A phenylalanine on a helix of the target, a DUF3310 domain-containing protein, meets the framework, CDR2 and CDR3 of a nanobody all at once. Nearby lie a nonpolar patch and a cluster of basic side chains. However plausible, the structures and binding effects described here are computed predictions, not measurements.

Target sequence: MEKEDDSSPIDPKHYSQWKIEPITFIMENDLGFCEGNIIKYIMRWQMKNGITDLKKARQYIDFIIKKEEEQG

Starting nanobody: QVQLVESGGGLVQAGGSLRLSCAASGYTSSIHGTGWYRQAPGKERELVAGIMSVGGSTYYADSVKGRFTISRDNAKNTVYLQMNSLKPEDTAVYYCAAESLSYDGDDYWGQGTQVTVSS

In silico complex, binder last:
């Protein structure tokens, strides 16, 4: 899969979908709620919401970390 | 598009119980997970509980584990949060959010329901 560069408006994106979509990967591996959201945002950020999606992925990572640290 | 309506909030004494409901309508087949979040004054919004639509896998924040239970009624397209042994620190506005896990999927949020736990 080639990474797309959105800074060039005359270069159309070559890919609109992944070979394995996030939902397929998430469901086939029975990922949990937080993990599924992490995968979705990591796979799509360059094609949709940019850094905002990275921040969303980070937030779900932080939810998992906080839960695990509070159990300790 | 999906619409979410929360209900079940209110004022309750410490040690009491409430059940929150999150009813979904519209293109509900696009929903792959539902989460309950809460935000208290002066605090960041936090994930309280989440449930996957397929498989039923659940998440609970440690602060509510053992006291809160998330569940789903597929026939009613409704997700519940049963809140037992409530404490004053559970006081917050509670929000449900429906998640689409498609790469192009949107997230949908309810307007929130107030829960106030008095001592």
């Amino acid at each position: 899969m080639e990474k797309e560069d959105d800074s060039s408006p005359i270069d159309p994106k070559h890919y609109s979908q992944w070979k394995i979509e996030p939902i397929t990967f998430i469901m086939e591996n029975d990922l949990g709620f937080c993990e599924g959201n992490i995968i979705k945002y990591i796979m799509r950020w360059q094609m949709k919401n940019g850094i905002t999606d990275l921040k969303k992925a980070r937030q779900y990572i932080d939810f998992i970390i906080k839960k695990e640290e509070e159990q300790g | 598009q999906v619409q979410l309506v929360e209900s079940g909030g209110g004022l309750v004494q410490a040690g009491g119980s409430l059940r929150l409901s999150c009813a979904a309508s519209g293109y509900t087949s696009s929903i792959h997970g539902t989460g309950w979040y809460r935000q208290a004054p002066g605090k960041e919004r936090e994930l309280v509980a989440g449930i996957m639509s397929v498989g039923g896998s659940t998440y609970y924040a440690d602060s509510v584990k053992g006291r809160f239970t998330i569940s789903r009624d597929n026939a009613k397209n409704t997700v519940y949060l049963q809140m037992n042994s409530l404490k004053p620190e559970d006081t917050a506005v509670y929000y449900c959010a429906a998640e689409s896990l498609s790469y192009d999927g949107d997230d949908y949020w309810g307007q929130g329901t107030q829960v106030t736990v008095s001592s």

Residues are numbered sequentially along each chain, without an antibody scheme. Each trial makes substitutions in the baseline, the best nanobody so far, and only an improvement is carried forward.

## Trial 1: S57T

Binder S57, in CDR2, only grazes target G32. Predicted binding after S57T: essentially unchanged. Threonine brushes target D30 and G32, probably too lightly for its extra methyl group to matter.

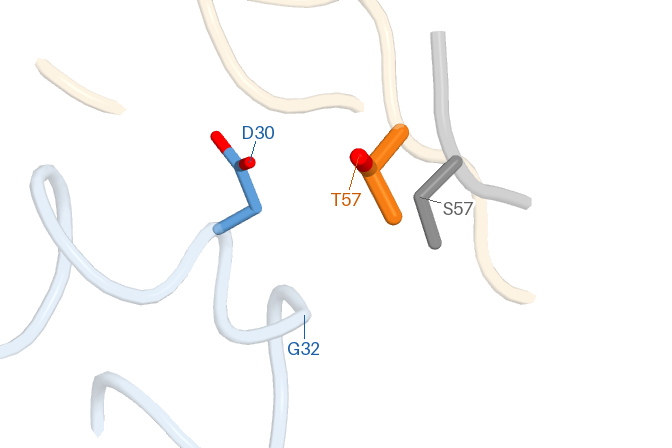
S57T, with the old side chain in gray, the new one in orange and target D30 and G32 in blue. Here and below, any dashes link polar atoms that lie close in one sampled model; some don't hold up in repeat predictions, and the text doesn't count them.

## Trial 2: S102I, Y103N, D107W

In CDR3, S102 skims target I23, K40 and R44, while Y103 rests on target S16 and P22 and has a backbone hydrogen bond to R44. Binder D107 forms a salt bridge with target K40 and hydrogen-bonds to Y41.

With these substitutions, predicted binding weakens. The variant has no reliable pose, so contacts cannot identify the cause.

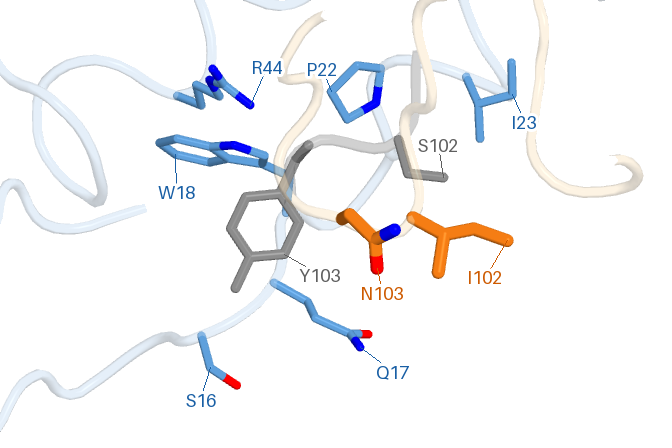
Y103N and S102I laid onto the baseline pose, near target S16, P22, I23 and R44.

## Trial 3: G33R, M52V, D107G

Binder G33, in CDR1, grazes target F33, and M52, in CDR2, lies against target G32 and F33. Binder D107 pairs with target K40.

Together, these substitutions are predicted to disfavor binding. Placement becomes uncertain. Arginine may crowd target F33, or valine may fall short of it, but neither is tested alone.

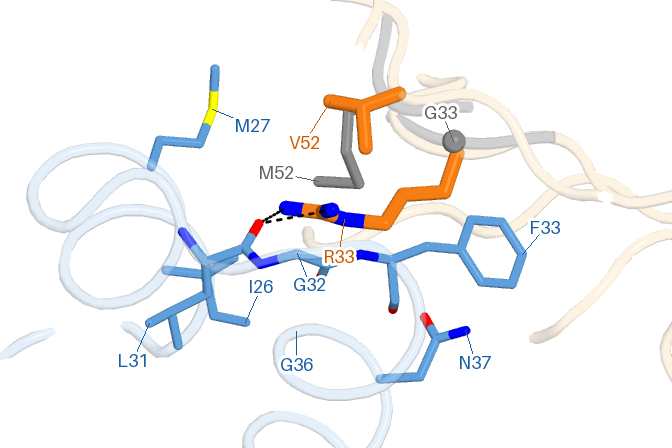
G33R and M52V near target M27, G32 and F33.

## Trial 4: L101R

L101, in CDR3, nestles among target I23, I26, N37 and K40. The model suggests that L101R leaves affinity lower than before. No dependable pose emerges, plausibly because arginine brings a positive charge into a largely nonpolar pocket bordered by a lysine.

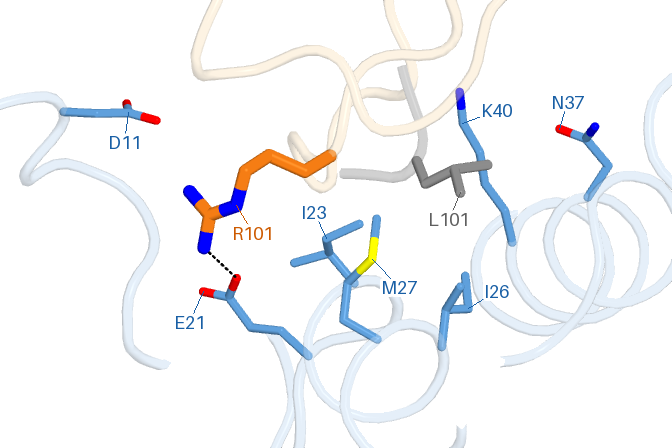
L101R among target I23, I26, N37 and K40.

## Trial 5: Y103I

Binder Y103 leans on target S16 and P22. The Y103I variant is predicted to be about as good a binder as the baseline. Isoleucine loses the backbone hydrogen bond to target R44 but contacts W18, P22, M43 and R44, apparently an even trade.

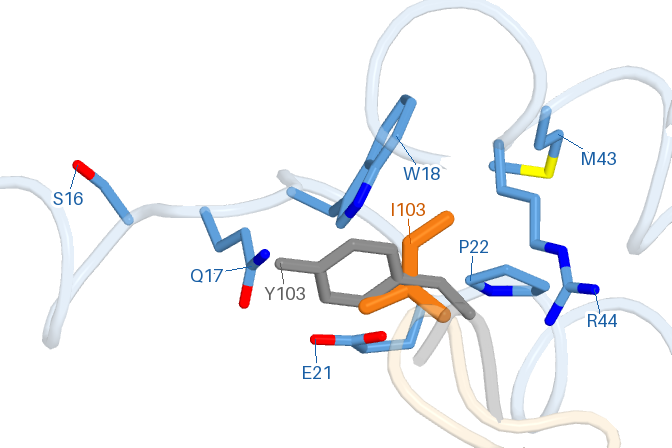
Y103I with target W18, P22, M43 and R44.

## Trial 6: G35H, G105Y

G35, in CDR1, lightly touches target F33, and the backbone of G105, in CDR3, hydrogen-bonds to target R44 and K48.

This pair is worth a look, because it impairs predicted binding. The complex cannot be modelled with confidence. Either new ring might be too bulky or rigid for the space around the glycine it replaces.

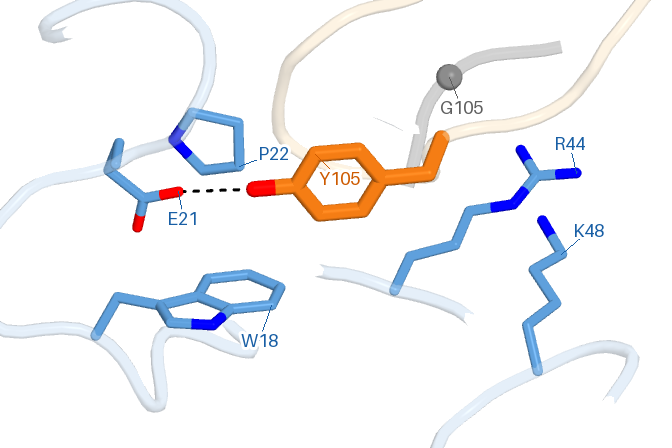
G105Y near target W18, P22, R44 and K48.

## Trial 7: Y59L, S100M, S102D

Y59, in CDR2, contacts target C34 and K67 and hydrogen-bonds to the backbone of F63. In CDR3, the S100 backbone bonds to target K40, while S102 makes only glancing contact.

Predicted binding after these substitutions: reduced. Without a trustworthy pose, the loss remains unexplained.

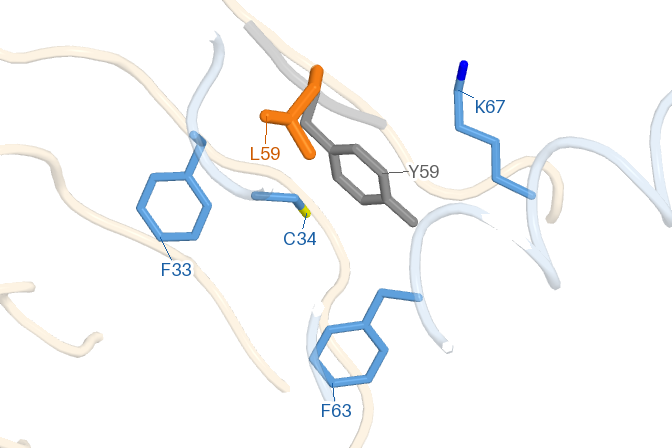
Y59L laid onto the baseline pose, with target F33, C34, F63 and K67.

## Trial 8: D107N

Binder D107 engages target K40 through a salt bridge and Y41 through a hydrogen bond. With D107N, predicted binding holds steady.

Asparagine hydrogen-bonds to both, suggesting that the charge is dispensable. Elsewhere, binder L101 gains contact with target G36, and binder G105 loses its bond to target K48.

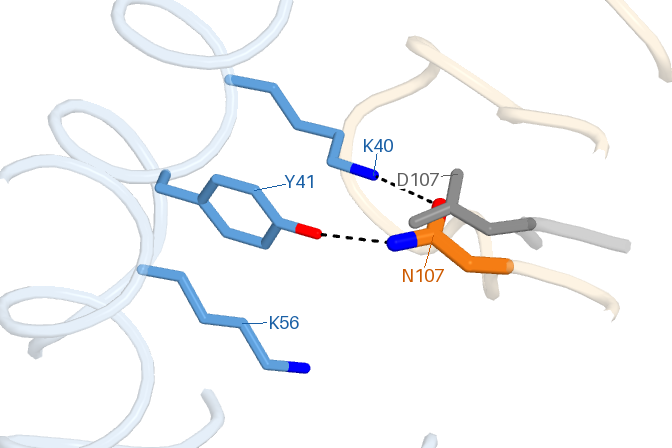
D107N with target K40, Y41 and K56.

## Trial 9: G35A, M52I

Binder G35 just reaches target F33, against which binder M52 packs. These substitutions within the binding region disfavor binding in the model.

Although both are conservative, no convincing pose remains. The fit around target F33 may leave little room for an added methyl group or a branched side chain.

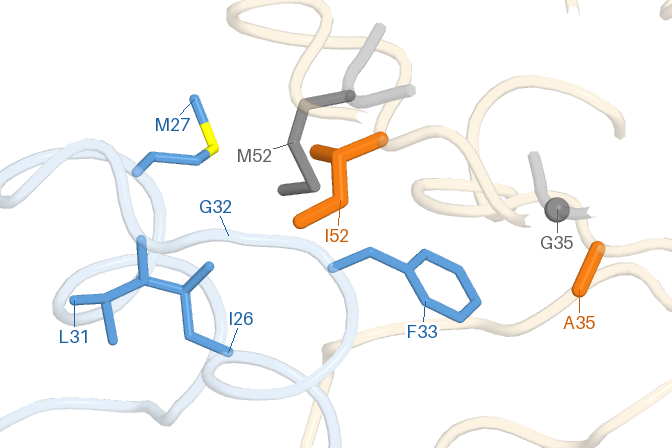
M52I and G35A near target L31, G32 and F33.

## Trial 10: L101R, D106K, D107N

Binder L101 occupies the pocket at target I23 and I26, while binder D106 and D107 pair with target K48 and K40, respectively.

The model suggests that this combination lowers affinity. Its pose is unresolved. L101R is already unfavorable alone, unlike D107N, and D106K may add repulsion from target K48.

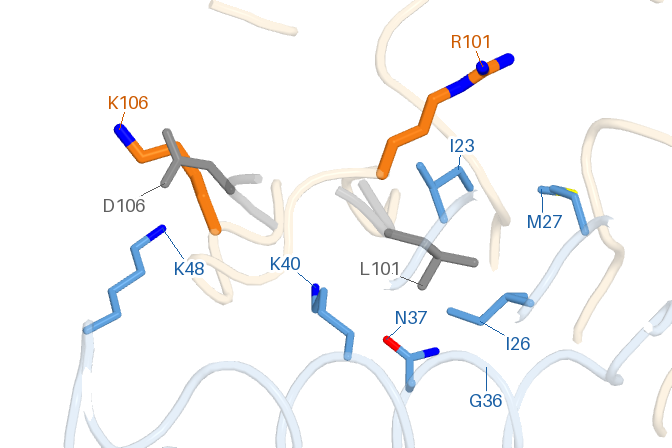
L101R and D106K laid onto the baseline pose, near target I23, I26, K40 and K48.

## Trial 11: L101F, G105L

Binder L101 sits against target I23, I26, N37 and K40, whereas binder G105 offers only backbone hydrogen bonds to target R44 and K48. The variant is predicted to be a far better binder than the baseline, and replaces it.

Phenylalanine keeps the pocket contacts, adds target G36 and bonds backbone to backbone with I23. Leucine lies across target P22, K40, M43 and R44, retaining the backbone bond to R44. Binder D107 switches its salt bridge from target K40 to R44, the binder's D106 backbone bonds to target K40, and binder M52 reaches target M27.

Burying more nonpolar surface, including the hydrocarbon stems of lysine and arginine, probably explains the gain, though the credit cannot be divided.

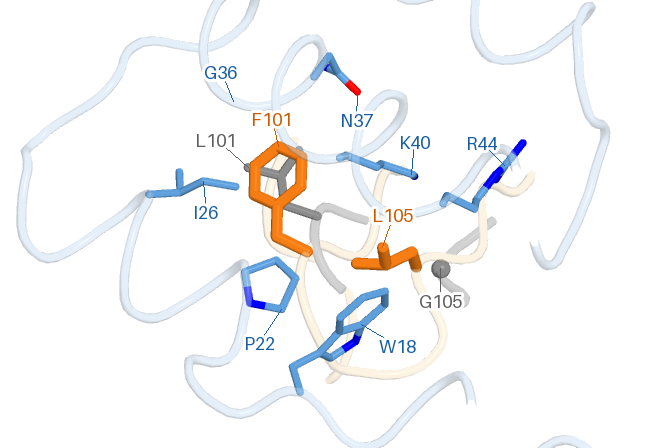
L101F and G105L with target P22, I26, G36, K40 and R44.

## Trial 12: D104S

D104, in CDR3, forms a salt bridge with target K48 in the starting design but hardly touches it in this baseline. D104S deserves a look, because it improves predicted binding, and it is carried forward.

Serine only skims target R44 and K48, while binder V54 takes over from M52 against target M27. The direct contacts do not explain the gain; the loop may settle differently.

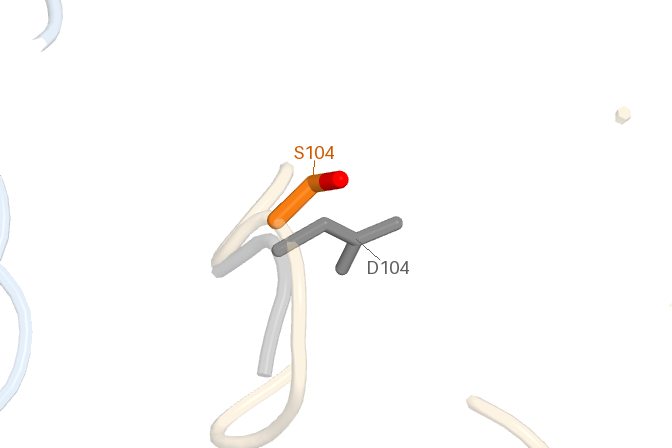
D104S, with no target residue close enough to be drawn.

## Trial 13: S102Y, Y103E

Binder S102 now rests on target I23, and binder Y103 has backbone hydrogen bonds to target W18 and E21. Predicted binding after S102Y and Y103E: reduced.

Tyrosine keeps the contact with target I23, but glutamate shifts onto target P22 and R44, near the like-charged E21. Despite contacts gained elsewhere, binder L105 loses target W18 and P22, and binder V54 loses target M27. Repulsion and lost packing may both contribute.

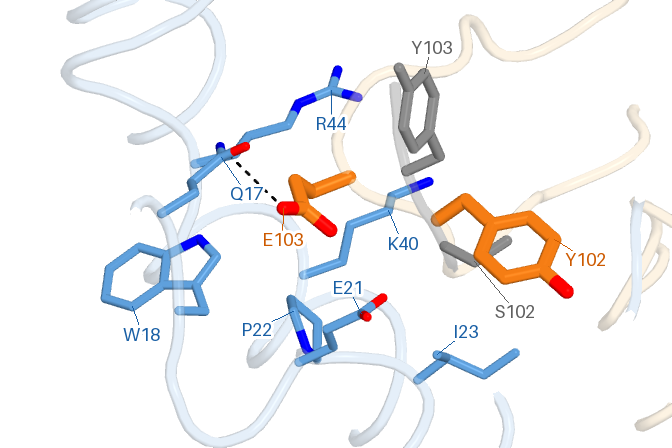
Y103E and S102Y near target W18, E21, P22 and I23, with the old binder laid onto the new pose.

## Trial 14: Y59L, S100H, D107S

Binder Y59 touches target C34, F63 and K67. In CDR3, the S100 backbone bonds to target K40, and D107 pairs with target R44. With all three replaced, predicted binding holds steady.

Leucine contacts target F33, C34 and F63, and binder A61 also reaches F63. Histidine merely brushes target K40, but the new serine hydrogen-bonds to it. Gains and losses seem to cancel.

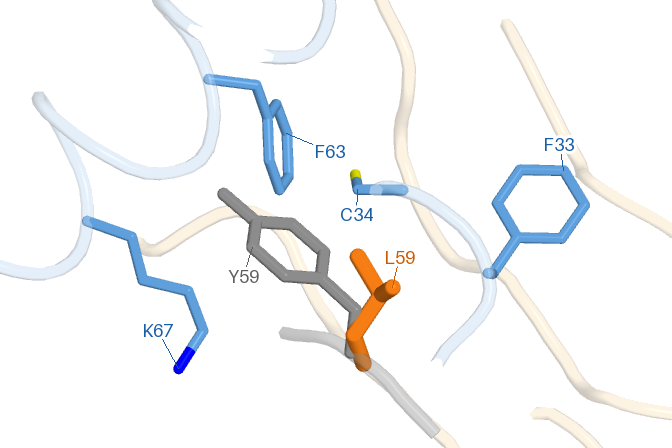
Y59L with target F33, C34, F63 and K67.

## Trial 15: E99D, S102Y

E99, in CDR3, lies against target F33 and N37 and forms a salt bridge with K40. Binder S102 contacts target I23.

These substitutions are predicted to disfavor binding strongly. No reliable pose is found. Since S102Y permits one in trial 13, suspicion falls on aspartate, which keeps the charge but may be too short to preserve the packing.

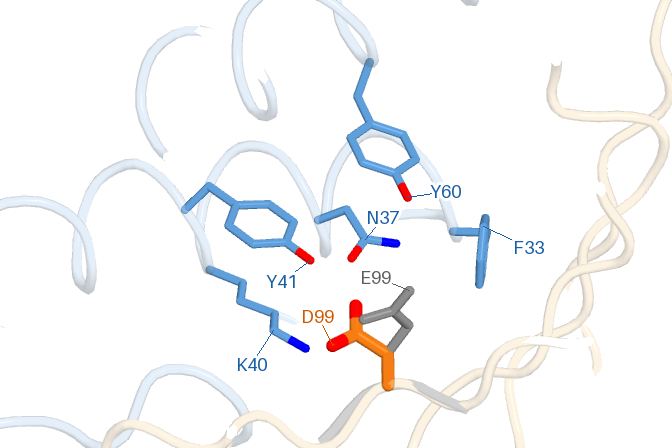
E99D laid onto the baseline pose, near target F33, N37, K40 and Y60.

## Trial 16: E99F, S102Y, Y103E

Binder E99 meets target F33, N37 and K40, while binder S102 and Y103 contact the target's W18, E21 and I23 region. The model suggests that this combination leaves affinity about where it was.

Phenylalanine covers target F33 and N37 without a salt bridge, and binder L105 again loses target W18 and P22. Only E99F separates this variant from trial 13, so it appears to offset the other substitutions, perhaps through aromatic packing.

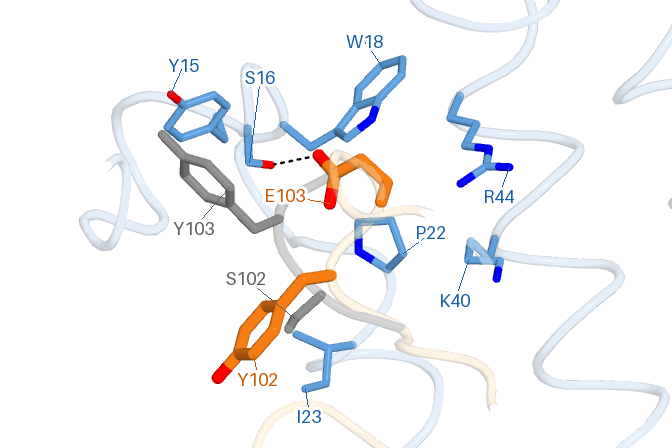
Y103E and S102Y near target S16, P22, I23 and R44, with the old binder laid onto the new pose.

## Trial 17: V54T, S102Y, Y103E

V54, in CDR2, presses on target M27. Binder S102 touches target I23, and binder Y103 bonds to target W18 and E21. The variant is predicted to be a far worse binder than the baseline.

Threonine scarcely reaches target M27, and binder L105 loses packing against target W18, P22 and K40. Comparison with trial 13 points to V54T for the extra loss, possibly because a hydroxyl suits the target's methionine less than a methyl does.

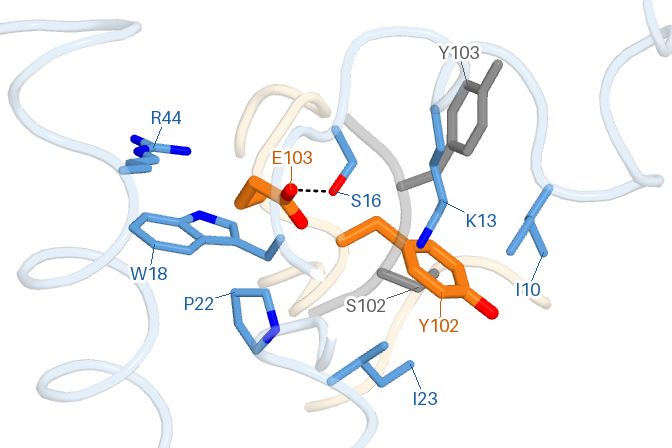
Y103E and S102Y near target S16, W18, P22 and I23, with the old binder laid onto the new pose.

## Trial 18: E99F, F101M, Y103E

Binder E99 contacts target F33, N37 and K40. Further along CDR3, F101 fills the pocket at target I23 and I26, and the Y103 backbone bonds to target W18 and E21. This set merits a look, because it improves predicted binding, and it becomes the baseline.

Phenylalanine lies on target F33 and N37. Methionine keeps the backbone bond to target I23 and the pocket contacts except K40. Glutamate preserves the bonds to target W18 and E21, this time with binder S102 intact. Binder D107 regains target K40 and Y41, perhaps because E99F frees the lysine. No substitution is isolated here, though trial 16 supports a role for E99F.

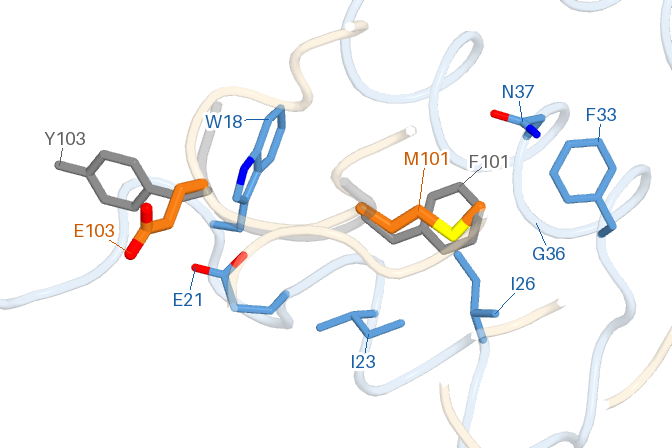
F101M and Y103E with target W18, E21, I23, I26 and N37.

## What the target wants

The best design carries E99F, L101M, Y103E, D104S and G105L. It has a confidently modelled interface and is predicted to bind far better than the starting nanobody.

Final sequence: QVQLVESGGGLVQAGGSLRLSCAASGYTSSIHGTGWYRQAPGKERELVAGIMSVGGSTYYADSVKGRFTISRDNAKNTVYLQMNSLKPEDTAVYYCAAFSMSESLDDYWGQGTQVTVSS

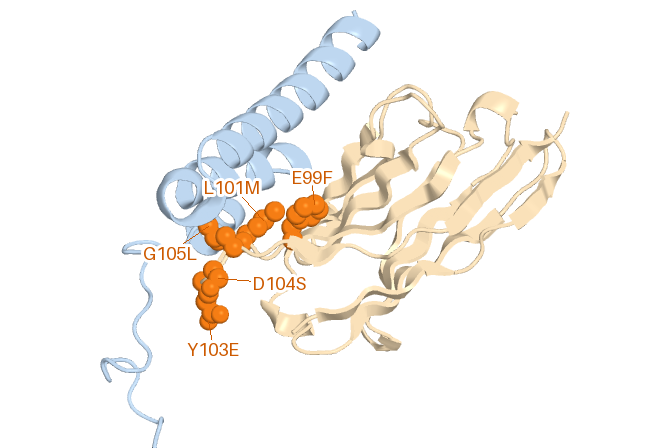
The final complex, with the target in pale blue, the binder in pale orange and the side chains that differ from the start as orange spheres.

The predictions favor a CDR3 with substantial nonpolar side chains: phenylalanine at 99 against target F33 and N37, methionine or phenylalanine at 101 against target I23 and I26, and leucine at 105 across target W18, P22, K40 and R44. Binder L47, M52, V54 and Y59 extend this packing over target M27, F33, C34 and F63.

Polar contacts surround that core. Binder position 103 works through its backbone and accepts varied side chains, while serine is favored over aspartate at 104. Binder D106 and D107 face the target's basic cluster, although a neutral polar residue can serve at 107.

The predictions argue against arginine at binder position 101 and threonine at 54. With less certainty, since the evidence comes from combined substitutions, they also discourage aspartate at 99, tyrosine at 102 alongside glutamate at 103, branched replacements for M52, and larger residues at the binder's G33 and G35.